Side-chain replacements in a minibinder against an Aeromonas replication protein

The starting design is a helical minibinder of 66 residues, modelled against a replication protein from Aeromonas, or possibly one domain of it.

Target: MTRFCEDYTEWKAATFIYYDEMARELKRQDIVRLKDRLRKQLDRAGVKDIVIGFFEVDYQSEYQRWMPHFHLLVRCKDSHSPQWERLRKVFANQSPPINVNVRKRRPVLFQKFKDPLQQIAYICKFMWQRVEARYNEEGNRLTKKYRLSNGKFVDSLLMLDSLKLADLEFMYEVRQYGATLQESVRGKR

Starting binder: QMSVEELADEILDALIESGEFKKLFGPDPDDETEERALSFIRSMLSQMSPIMRDFVESLLRAYLER

Predicted starting complex, target first:
Amino acid sequence: MTRFCEDYTEWKAATFIYYDEMARELKRQDIVRLKDRLRKQLDRAGVKDIVIGFFEVDYQSEYQRWMPHFHLLVRCKDSHSPQWERLRKVFANQSPPINVNVRKRRPVLFQKFKDPLQQIAYICKFMWQRVEARYNEEGNRLTKKYRLSNGKFVDSLLMLDSLKLADLEFMYEVRQYGATLQESVRGKR
Amino acid sequence: QMSVEELADEILDALIESGEFKKLFGPDPDDETEERALSFIRSMLSQMSPIMRDFVESLLRAYLER
């Protein structure tokens, strides 16, 4: 079986932020729709690189809204290819419901792929924050904690409570590059 | 291919040896903290799709083979 990460030097970390999807309430179907939106934008831009990671939400106290974003790993040699520059342009032209200068915020951000273990630690971090939010000593202060803590992704999962962790997964072009994988990514169900 | 139990054990050991554990689960590990962290990692891996779990295993193997 061929391993995904045998040559991890070809991978980059990326964050894609949907400022125009910031909302006071974020429902389950919004996550499904946002995953579909990203897939279509990648397709339209002509991106053929493997993209894998998780959907996340973060509460922005400045805007009093939940901000959807994706934390992703991308297998690509050039994050400034014409395809990726087309995607950056699309994201830079977002029209958020709040006066936010999207062009200065870099809604598509690629970063150096760190040590493979640090990527595992990052996945553990957002999952661990979900557990801590459930065992909060303050009890009835979940809403206040959502506004103040770095654990807002975990708190948003509690707010959306019927979502399975697998529903937050995002995969793009995985079947084409993972010839030995046991199952393909399925569309919306 | 590793079982969820094997993968969780190896991830925990790597996180402790690398110094990443204290960033996630608090300062110096003790037996109770390690047991809770292990239980959490098992739960996390069990909830992942098979494809995502295989990806995480690939990351671990890349780390261990350095």

All structures and binding effects described here come from computer prediction, not from measurement.

The binder's first three helices lie against the target's helical stretch from Pro116 to Val131, with binder Phe40 and Met44 meeting target Cys124 and Met127. From the fourth helix, Met52 and Phe55 reach hydrophobic side chains on the target's strands. Binder Ser49 hydrogen-bonds to target Glu169, and binder Arg66 forms a salt bridge with target Asp115. Each design below alters the binder and is compared with the current lead, initially this starting design.

1. L24F/F25Y is predicted to weaken binding. In the second helix, Phe24 keeps target Lys125 but loses Cys124, while Tyr25 trades target Trp128 for Met127. The binder shifts, and its Ile11 leaves target Ile120. Both side chains grow, so they may fit this surface less well.

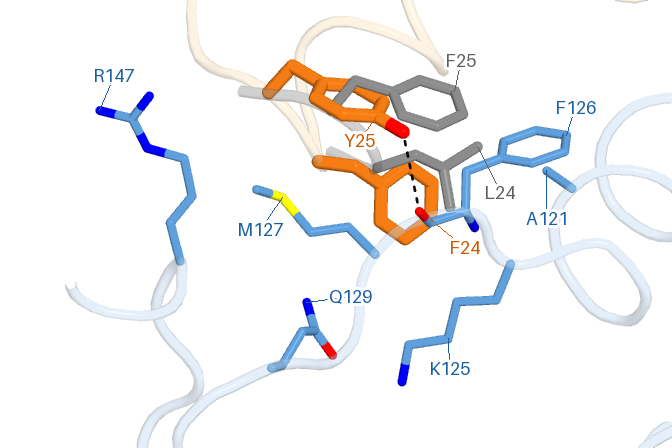
L24F/F25Y near target Lys125 and Met127, with the old binder overlaid on the new pose; old side chains are gray, new ones orange and target residues blue. The close-ups each come from a single predicted structure, whose polar contacts are dashed; some don't hold up in repeat predictions, and the text doesn't count them.

2. With M44F/L59M, predicted binding diminishes. Phe44, in the third helix, keeps target Ile123 and reaches Leu165, but gives up Cys124 and Met127. Met59, in the fourth, loses target Pro116. Both replacements are hydrophobic, which suggests that shape matters as well as oiliness.

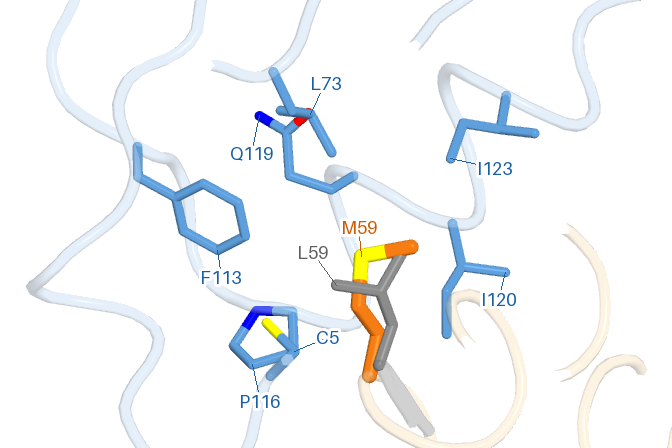
L59M among target Cys5, Phe113, Pro116 and Ile120.

3. F55G/L59K is predicted to weaken binding greatly. The complex cannot be modelled reliably, so the new contacts are unknown. Phe55 normally meets target Phe4, Cys5, Trp11, Ile52 and Leu73, and Leu59 covers the neighbouring Phe113 and Ile120. Glycine removes the ring and tends to destabilize helices, while lysine brings charge to a nonpolar site; either could be responsible.

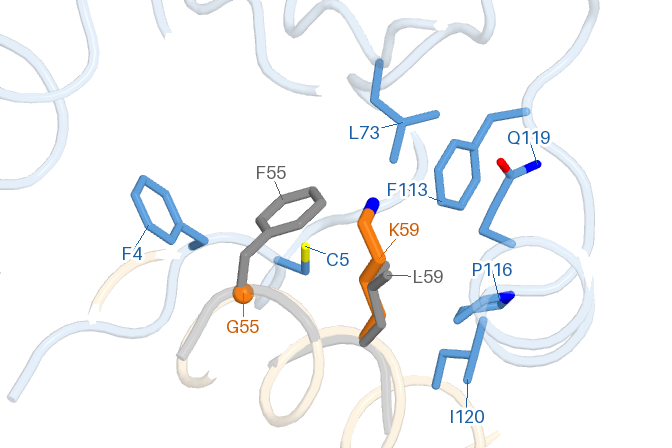
F55G/L59K overlaid on the earlier pose, near target Phe4, Leu73, Phe113 and Ile120.

4. F40N/S49K is predicted to diminish binding. Loop residue Lys49 keeps the backbone hydrogen bond to target Glu169, adds a salt bridge to it and touches Met171. Small, polar Asn40, however, holds none of the phenylalanine's contacts with target Cys124, Met127, Trp128 and Val131. That loss plausibly outweighs the new charge pair.

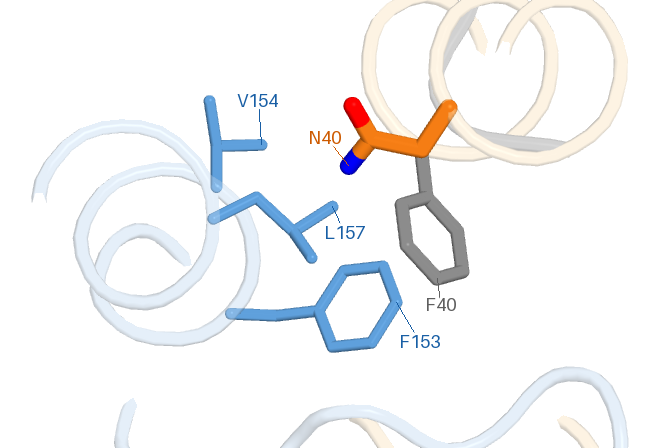
F40N with target Phe153, Val154 and Leu157, the old binder overlaid on the new pose.

5. Binding is also predicted to weaken with F40V/A62F. Phe62, in the fourth helix, adds target Tyr8 to its Pro116 contact, but Val40 has no lasting partner, and binder Phe55 loses target Trp11. Valine is nonpolar, yet probably too short to stand in for the ring.

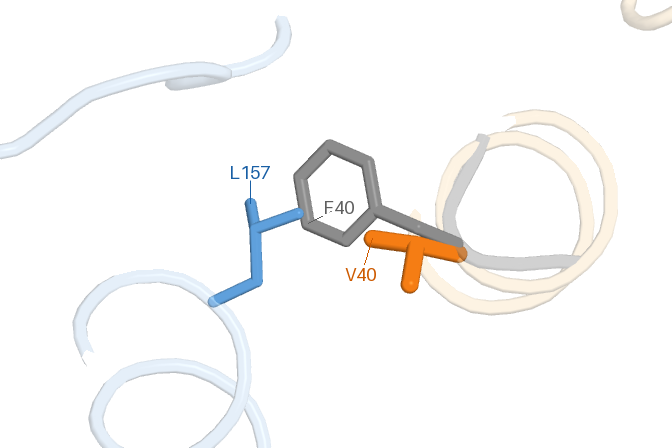
F40V with target Leu157, the old binder overlaid on the new pose.

6. I51V/L59N is predicted to diminish binding. Val51, early in the fourth helix, keeps target Met171 and adds Val174. Asn59 hydrogen-bonds to target Gln119 but leaves Cys5 and Phe113, and the binder shifts. A hydrogen bond may be poor compensation for putting an amide on a largely hydrophobic surface.

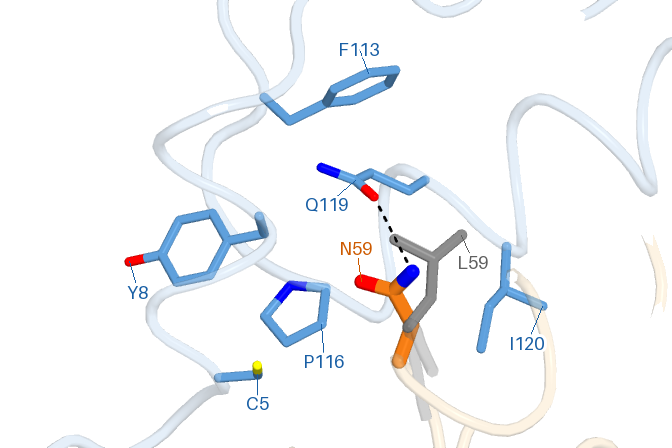
L59N near target Phe113, Pro116, Gln119 and Ile120.

7. For A62E/Y63Q, the prediction is weaker binding. Near the binder's C-terminus, Glu62 moves from target Pro116 to Cys5, Glu6 and Tyr8, while Gln63 keeps Leu117 and adds Pro116. Placing an acid beside target Glu6 could be costly, as could losing the tyrosine ring.

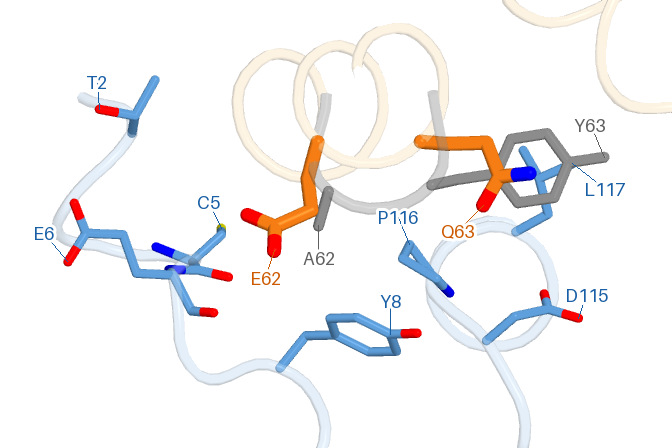
A62E/Y63Q with target Glu6, Tyr8, Pro116 and Leu117.

8. L15M/E57L is predicted to weaken binding. Met15, in the first helix, keeps target Leu117 but exchanges Ala121 for Trp128; position 57 stays off the interface. The binder slides, gaining target Tyr135 through Arg36, while Ile11, Met44 and Leu59 lose target Ile120, Cys124 and Pro116, respectively. The new seating appears less favorable.

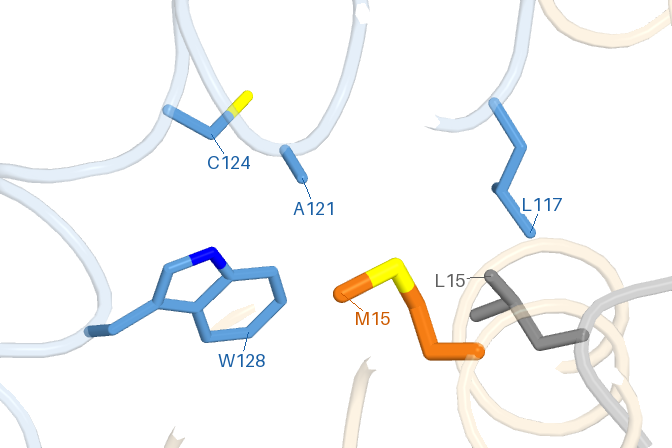
L15M with target Leu117, Ala121, Cys124 and Trp128.

9. Predicted binding diminishes with S49G/R66H. Gly49 only grazes target Glu169, losing both the side-chain and backbone hydrogen bonds. Terminal His66 does not keep the salt bridge to target Asp115, and the binder shifts. Polar links vanish at both sites, so their separate costs are unknown.

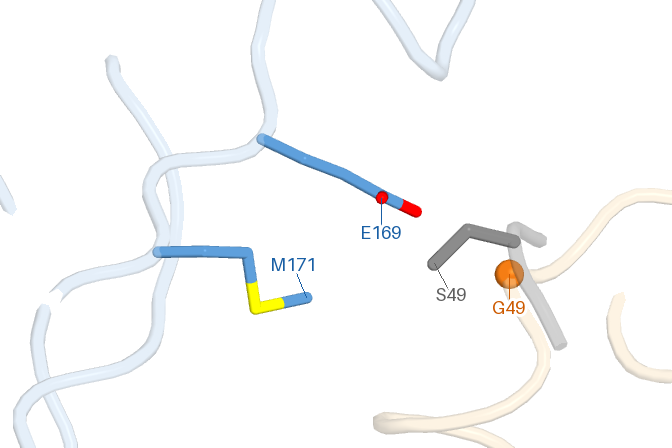
S49G beside target Glu169 and Met171.

10. S43A/Q47N is predicted to boost binding, and this design becomes the current lead. In the third helix, neither serine nor alanine at 43 steadily touches the target, and the shorter Asn47 meets target Leu165 just as glutamine does. The contacts do not explain the gain, though alanine may stabilize the helix.

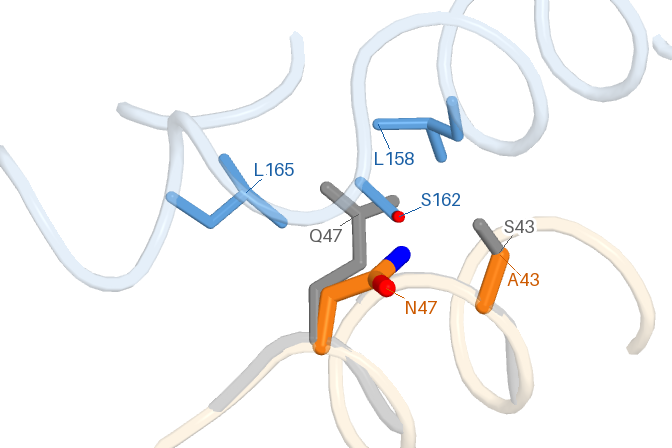
S43A/Q47N near target Leu158, Ser162 and Leu165, the old binder overlaid on the new pose.

11. I51E/R66Q is predicted to strengthen binding, and both replacements carry forward. In the lead it replaces, Ile51 touches target Met171 and Gln176, and Arg66 merely brushes Asp115. Glu51 keeps Met171 alone, while Gln66 lightly touches target Tyr8, Asp115 and Pro116. Binder Leu59 trades target Phe113 for Gln119. No contact clearly accounts for the gain, but both sites evidently accept these polar residues.

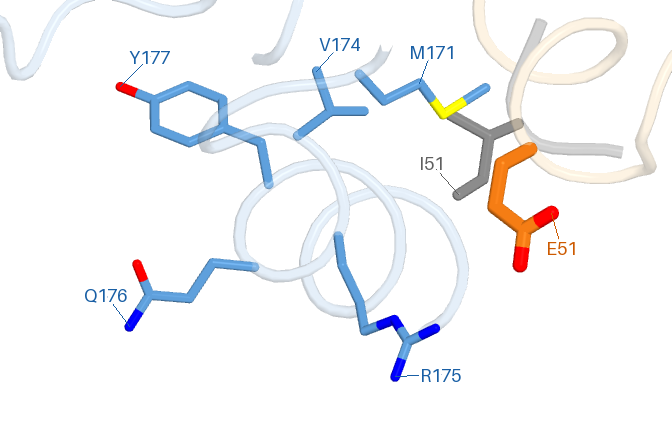
I51E near target Met171, Arg175 and Gln176.

12. A14S/L24V is predicted to boost binding and joins the current lead. Ser14, in the first helix, retains target Leu117. Val24 keeps target Cys124 and Lys125 and adds Ala121. Binder Leu60 gains target Ile120, although binder Arg36 loses a hydrogen bond to target Asn150. The smaller valine may let the helices settle more snugly, but its effect is not isolated.

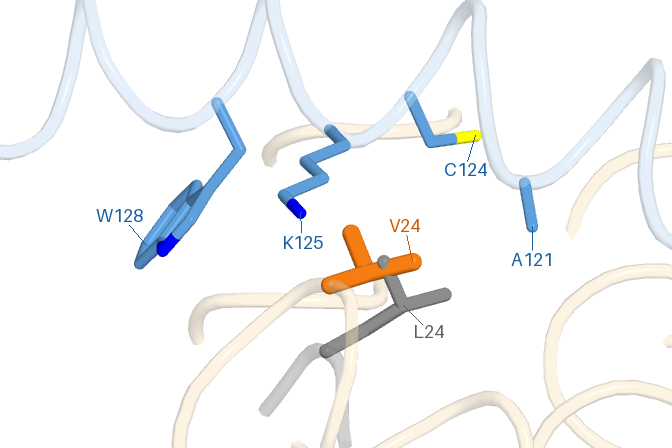
L24V with target Ala121, Cys124, Lys125 and Trp128.

13. E20T/M52K is predicted to diminish binding sharply. No dependable arrangement of the complex emerges. In the current lead, second-helix Glu20 hydrogen-bonds to target Gln118, and Met52 rests against target Ile52, Phe54, Glu169 and Met171. Burying lysine in that mostly nonpolar site is a likely cause, despite the nearby acid, though threonine may also be too short to reach Gln118.

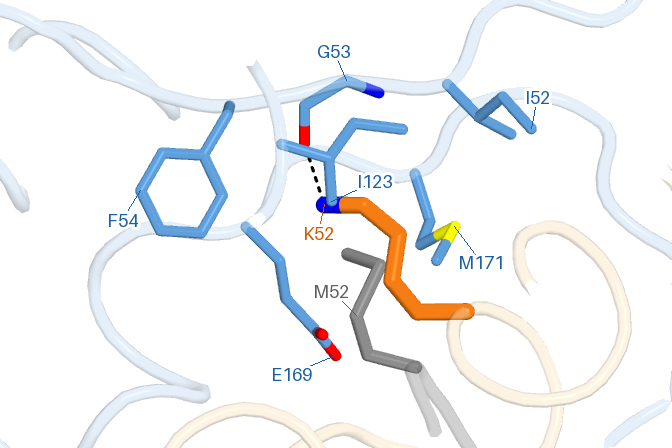
M52K among target Ile52, Phe54, Glu169 and Met171.

14. V24I/E65A is predicted to weaken binding markedly. Ile24 loses target Cys124 and Lys125 and only skims Ala121; position 65, near the C-terminus, has no stable target partner either way. An extra carbon may spoil the fit, but the similarly sized leucine holds Cys124 and Lys125, so size alone cannot explain it. An indirect effect of Ala65 remains possible.

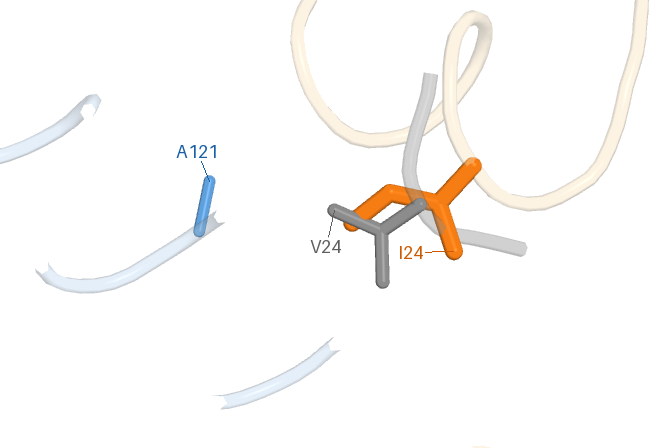
V24I beside target Ala121, the old binder overlaid on the new pose.

15. With F40M/Y63I, predicted binding diminishes greatly. Met40, like asparagine and valine there, fails to hold the target patch around Trp128. Ile63 keeps target Pro116 and Leu117 and swaps Asp115 for Ile120. The binder shifts: Leu15 leaves target Leu117, and Glu20 loses its bond to target Gln118 and approaches the like-charged Asp115. Losing the ring at 40 may again be to blame.

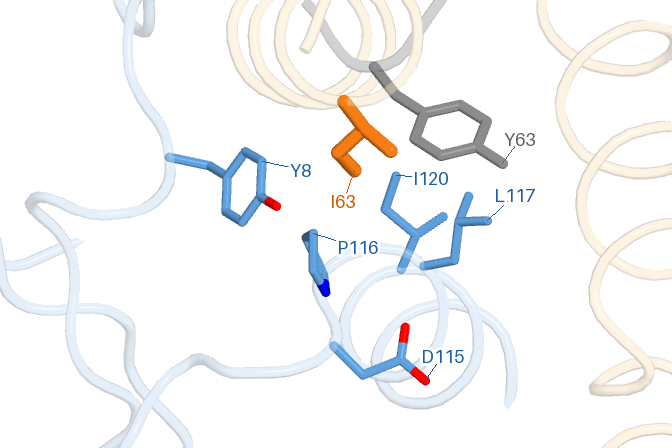
Y63I with target Asp115, Pro116, Leu117 and Ile120.

The best design overall is design 12, carrying A14S/L24V/S43A/Q47N/I51E/R66Q. It is predicted to bind far more strongly than the starting design, and its interface is modelled with confidence.

Final binder: QMSVEELADEILDSLIESGEFKKVFGPDPDDETEERALSFIRAMLSNMSPEMRDFVESLLRAYLEQ

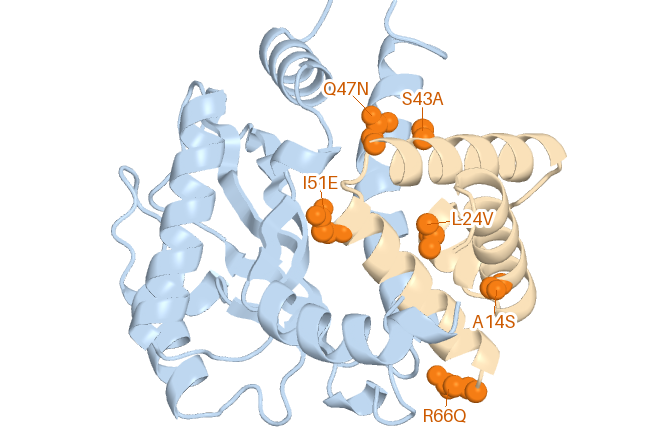
The final complex, with the target pale blue, the binder pale orange and side chains that differ from the start as orange spheres.

The predictions favor a binder that covers two largely hydrophobic areas, although paired replacements leave each position's role an inference. Against the target's helical face, they favor phenylalanine at binder position 40, methionine at 44 and compact valine at 24, supported by Leu15, Phe25 and Tyr63. Toward the target's strands and Ile120, they favor Met52, Phe55 and Leu59. Binder Ser49 and Glu20 supply hydrogen bonds to target Glu169 and Gln118, while positions 14, 47, 51 and 66 accept polar residues. The changes to avoid are removing the rings at 40 and 55, putting charged or polar residues at 52 or 59, phenylalanine or isoleucine at 24, and glycine at 49.